The binder covers a surface of Clostrillin, from Clostridium beijerinckii, made mostly of loops. A tryptophan, a proline and an isoleucine lie there among asparagines and acidic side chains.

Target sequence: MPTKAVTFYEDINYGGASVSLQPGNYTLSQLNTAKIPNDWMSSLKVPSGWTVDVYENDNFTGTKWTYTSDTPWVGNDANDKMSSVKIYSTTNTGGDT

The starting design is a 91-residue minibinder: SMETPALRRARIAAREYAILLHAGLVPVEPRTAAELRRFFRRFVREVRGAVLSESELDRAMDYLVEAAREVKAEFRRERERAAARKKKGGQ

All structures and binding effects here are computed estimates that only experiments could confirm. Each trial alters the incumbent, the best design so far, and is compared with it. Residues belong to the binder unless marked as the target's.

## Trial 1

L64I/R76P alters helix 3, where L64 packs against target I12 and R76 grazes target D39. Is a colleague right to expect poorer binding?

Prediction: Yes, much poorer. No reliable complex emerges, and the starting design stays. Proline lacks a backbone NH and may disrupt the helix, though the changed branching at 64 could also contribute.

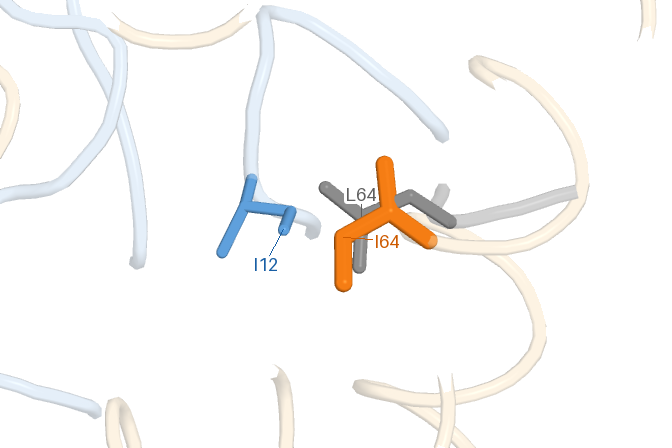
L64I beside target I12, with the old side chain gray, the new one orange and target residues blue. Only one of the repeated predictions is pictured each time, with dashes for its possible hydrogen bonds; the discussion ignores those that don't recur across predictions.

## Trial 2

In R31L/K72L, loop residue R31 only brushes target D70, T71 and P72. K72, in helix 3, hydrogen-bonds to target S42 and the backbone of target E10 and W40, and forms a salt bridge with target D80. Does the variant bind less well?

Prediction: Yes, far less well, with no trustworthy placement. Leucine cannot make lysine's polar bonds, a plausible cause, although R31L is not tested alone.

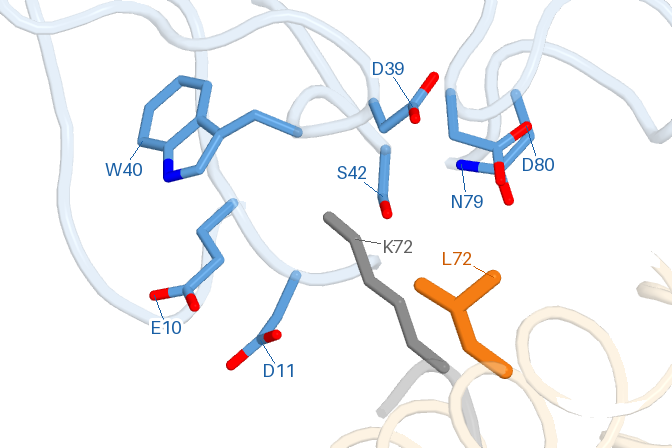
K72L among target E10, W40, S42 and D80.

## Trial 3

R31E/A68I replaces the lightly touching R31 and the helix 3 alanine that rests on target I12. Does binding drop?

Prediction: Yes, it drops steeply, and the binder's position becomes uncertain. Isoleucine may be too bulky for the alanine's space, and glutamate could be repelled by target D70.

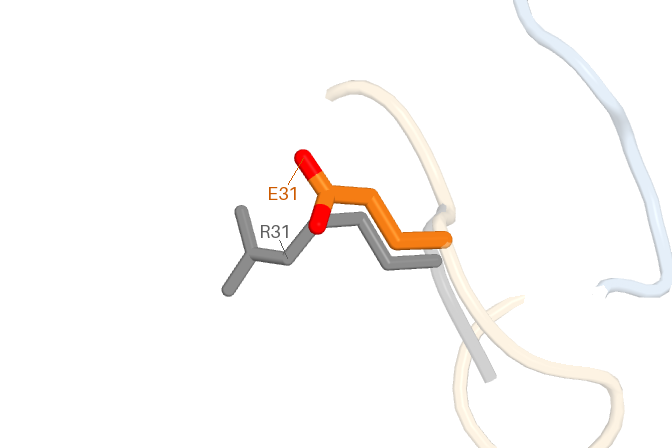
R31E, laid onto the incumbent's pose, with no target residue close enough to draw.

## Trial 4

G24Y/R69K/R79Q changes a loop glycine that skims target N76 and two helix 3 arginines: R69 lies against target D11, and R79 forms a salt bridge with target D80. Does this improve, impair or maintain binding?

Prediction: It likely impairs it severely, leaving no dependable complex. Glutamine gives up the charge facing target D80, while tyrosine may not suit a loop shaped around glycine.

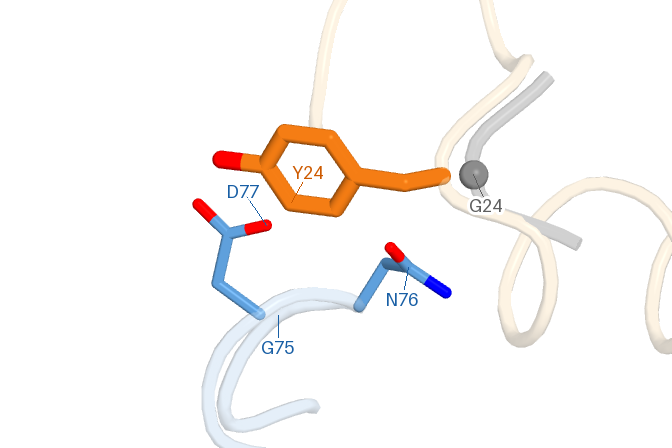
G24Y near target G75, N76 and D77, laid onto the incumbent's pose.

## Trial 5

L64Y/R69E/K72I replaces the leucine on target I12, the arginine on target D11 and the lysine bonded to target E10, W40, S42 and D80. Is binding improved or worsened?

Prediction: Greatly worsened, and no clear binding position is found. Trading two positive side chains for an acid and a hydrocarbon probably suits this acidic surface poorly. The tyrosine's share is unknown.

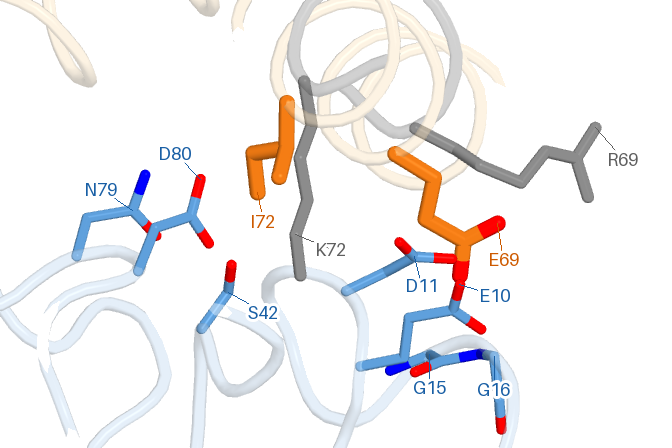
K72I and R69E near target E10, D11, S42 and D80, laid onto the incumbent's pose.

## Trial 6

H22F/E29M concerns two neighbors of target W73. H22, in helix 1, packs on it and has a backbone hydrogen bond to target N76. Loop residue E29 hydrogen-bonds to target W73 and the backbone of target N76. Which way does affinity move?

Prediction: Sharply upward, and H22F/E29M becomes the incumbent. F22 and M29 both pack on target W73, and the old hydrogen bonds disappear. Elsewhere, R76 gains a salt bridge to target D39 and a hydrogen bond to its backbone, and R79 packs against target D80. P30 leaves target W73, and K72 loses its salt bridge.

Covering the tryptophan ring with nonpolar side chains seems worth more than the polar bonds surrendered, though neither substitution can be credited separately.

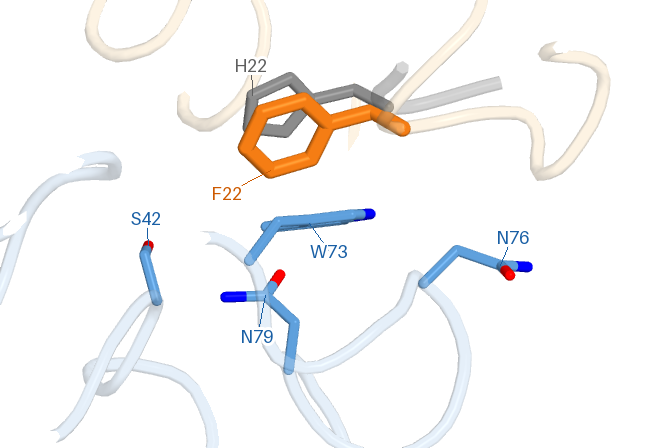
H22F with target S42, W73, N76 and N79.

## Trial 7

A23S/R31K/E78R works at the margins. A23, in helix 1, grazes target N76, R31 brushes target D70, T71 and P72, and E78, in helix 3, has no lasting target contact. Would it be fair to expect weaker binding?

Prediction: Yes, far weaker, with no credible complex. Such faint contacts do not explain the loss.

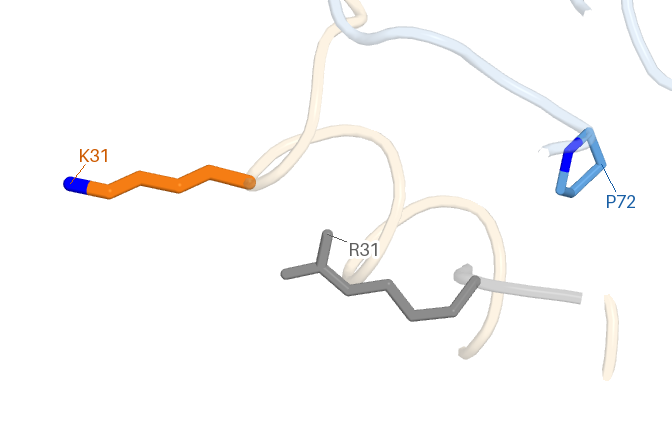
R31K near target P72, laid onto the incumbent's pose.

## Trial 8

In L21F/M29L/R76M, both L21 of helix 1 and M29 lie on target W73, while R76 holds target D39 through packing and polar bonds. Does this variant bind less well than the incumbent?

Prediction: Yes, much less well, and it cannot be placed reliably. Methionine cannot keep the salt bridge, and the reshaped nonpolar side chains may fit the tryptophan poorly.

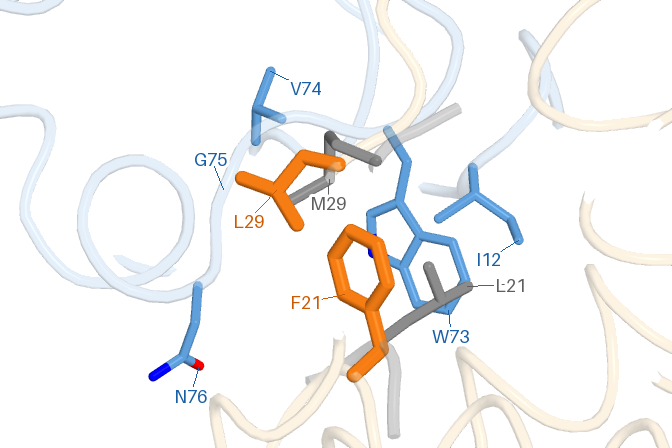
L21F and M29L around target I12, W73 and N76.

## Trial 9

F22H/M29I/L64M changes two residues packed on target W73, restoring the original histidine at 22, and the leucine on target I12. Does binding fall?

Prediction: Yes, it falls a long way. H22 still packs on target W73 and M64 on target I12, but I29 hardly reaches the tryptophan. Packing also lapses between K72 and target W40, and between R79 and target D80. A more polar ring at 22 and a shorter side chain at 29 probably cover the tryptophan less well, though M64 may contribute.

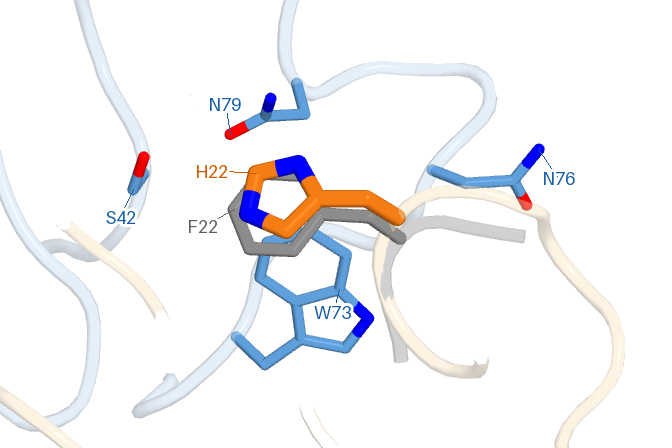
F22H with target S42, W73, N76 and N79.

## Trial 10

L36V/M61R replaces L36, which packs against target N13 and P72 from helix 2, and M61, which grazes target N13 from helix 3. Is binding likely to be improved, impaired or maintained?

Prediction: Likely impaired, and heavily, with no convincing complex. Valine may be too short to fill leucine's place, and arginine could disturb nearby packing.

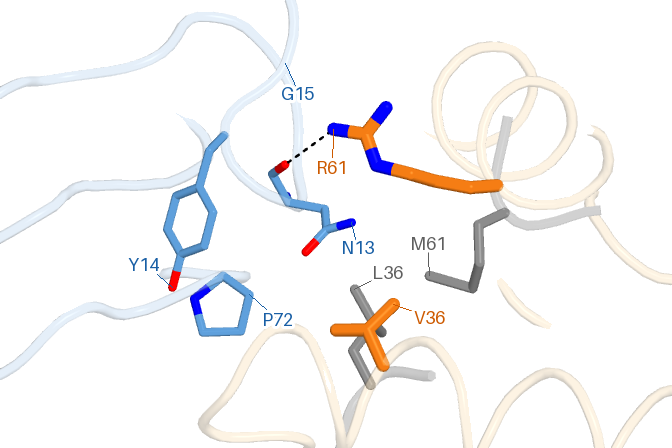
L36V and M61R near target N13, Y14, G15 and P72.

## Trial 11

A23S/T32I changes A23, at the edge of target N76, and loop residue T32, which just reaches target P72. Does it improve or worsen binding?

Prediction: It worsens it greatly, leaving the binder's position unresolved. The contacts offer little explanation. Threonine's hydroxyl might stabilize the start of helix 2, a job isoleucine cannot do.

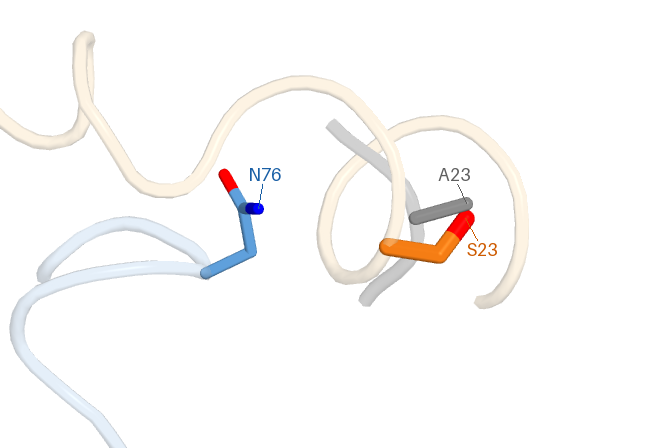
A23S beside target N76, laid onto the incumbent's pose.

## Trial 12

L21F/L36W enlarges the leucines resting on target W73 and on target N13 and P72, respectively. In which direction does affinity go?

Prediction: Far downward, and no reliable arrangement is found. The rings may crowd spaces that fit leucine. Both smaller and larger residues at 36 have now fared poorly, although each came with another substitution.

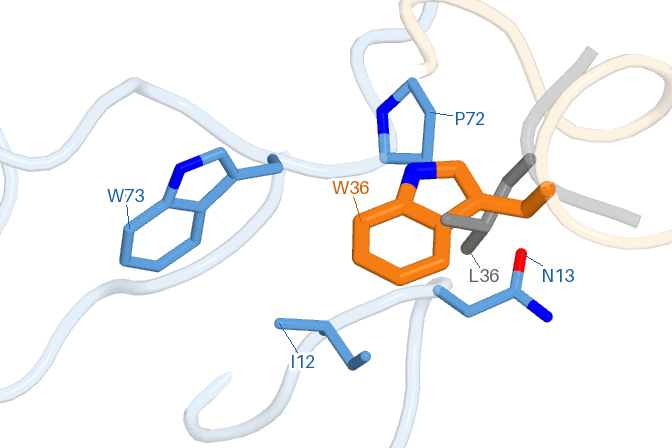
L36W among target I12, N13, P72 and W73.

## Trial 13

A23N/R31H/V65I alters light contacts: A23 with target N76, R31 with target D70, T71 and P72, and V65, in helix 3, with target D11, I12 and N13. A colleague expects poorer binding. Is that so?

Prediction: Yes, far poorer, with no dependable placement. The contacts leave the cause unclear. Every variant replacing R31 has fared badly, hinting at a structural role, but none changes it alone.

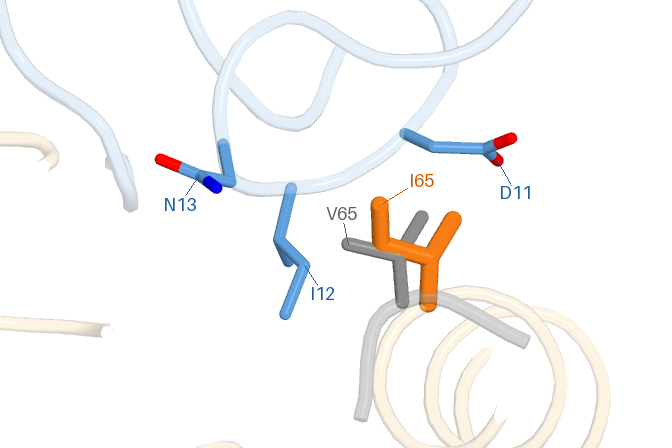
V65I beside target D11, I12 and N13.

## Trial 14

In A23S/F39L/R81A, A23 skims target N76, while F39 in helix 2 and R81 in helix 3 have no consistent target contact. Does the variant bind less well?

Prediction: No, it binds better, and all three substitutions join the incumbent. S23 still only skims target N76, and L39 and A81 form no steady contacts, so the gain may come from within the binder. Because A23S also appeared in trials 7 and 11, its partners there now look the likelier causes of those losses.

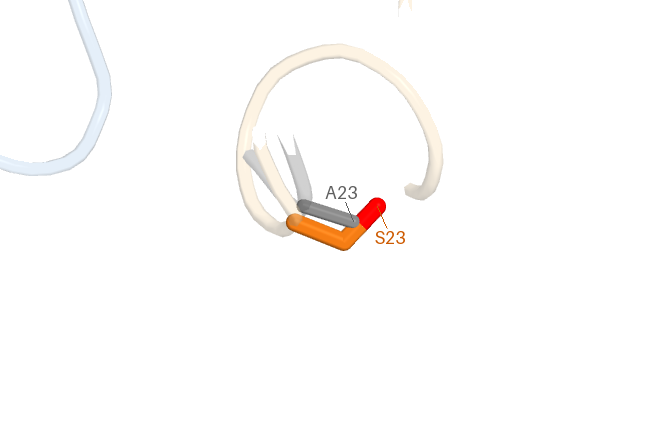
A23S, with no target residue close enough to draw.

## Trial 15

A68Y/R69N/R76K changes helix 3. A68 rests on target I12, R69 now both packs and forms a salt bridge with target D11, and R76 holds target D39. Does binding drop?

Prediction: Yes, it drops sharply, and no trustworthy complex remains. Tyrosine may crowd the space at 68, as isoleucine may have earlier. Asparagine lacks the charge for a salt bridge, and lysine may not reproduce arginine's bonding geometry.

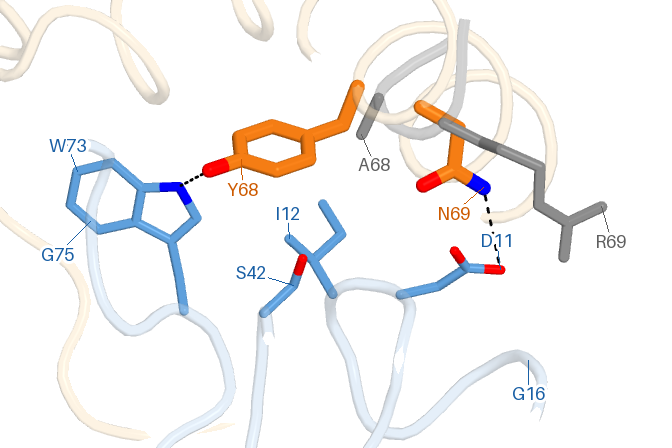
A68Y and R69N near target D11, I12, S42 and W73.

## Trial 16

T32S/A33L/K72R replaces T32, which grazes target P72, and helix 2 residue A33, which brushes target N13, Y14 and P72. It also replaces the lysine hydrogen-bonded to target S42 and the backbone of target E10 and W40. Will binding improve, suffer or hold?

Prediction: It likely suffers badly, with the binder's placement uncertain. Arginine keeps the charge, but its broad tip may not fit where lysine's compact one does. The substitutions at 32 and 33 could also be responsible.

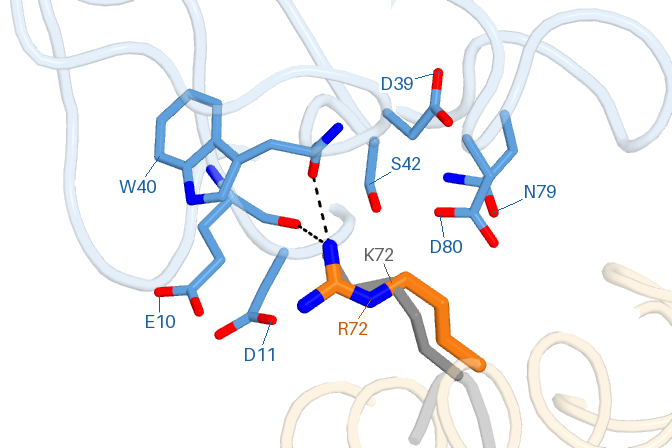
K72R among target E10, D39, W40, S42 and D80.

## Trial 17

M29I/L64F/R76K alters the residues contacting target W73, I12 and D39, respectively. Does it improve or worsen binding?

Prediction: It worsens it greatly, and no clear complex forms. Isoleucine at 29 reached the tryptophan poorly in trial 9 and may do so again. Phenylalanine's bulk or lysine's different tip could add to the loss.

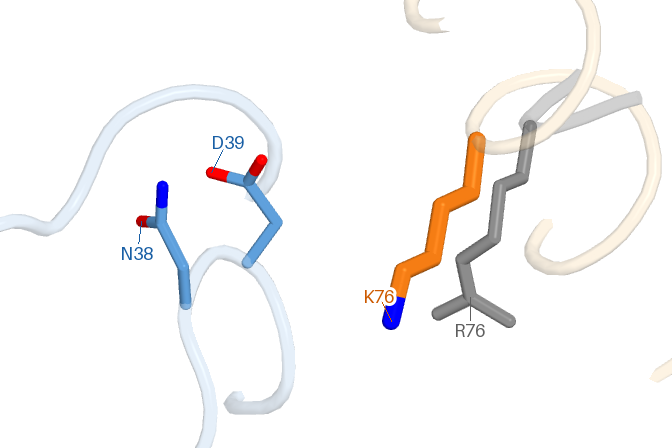
R76K near target N38 and D39.

## The resulting design

The best design overall comes from trial 14 and carries H22F/A23S/E29M/F39L/R81A. Its modelled interface is confident, and it is predicted to bind far better than the starting design.

Final sequence: SMETPALRRARIAAREYAILLFSGLVPVMPRTAAELRRLFRRFVREVRGAVLSESELDRAMDYLVEAAREVKAEFRREREAAAARKKKGGQ

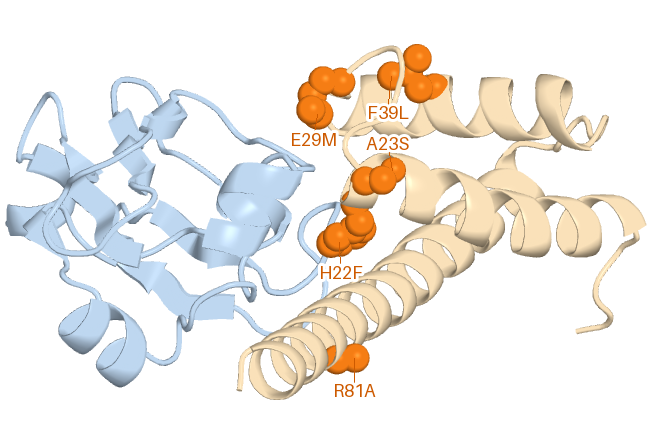
The whole final complex, with the target pale blue, the binder pale orange and the side chains that differ from the start as orange spheres.

## What the target wants

The predictions favor nonpolar cover for target W73, supplied by L21, F22 and the long, flexible M29. They also favor modest side chains nearby: L64 and the small A68 on target I12, L36 on target N13, and V65 on target D11.

The acidic residues appear to want arginines along helix 3: R69 for target D11, R76 for target D39, and R79 for target D39 and D80. At 72 the preference is for lysine, which hydrogen-bonds to target S42 and the backbone of target E10 and W40.

The predictions argue against removing those positive charges, assuming that lysine and arginine are interchangeable, putting proline in helix 3, shortening M29, or adding bulk at 21, 36, 64 and 68. Even the lightly touching R31 and T32 seem best left alone. Because every trial combines substitutions, each of these single-position preferences remains an inference.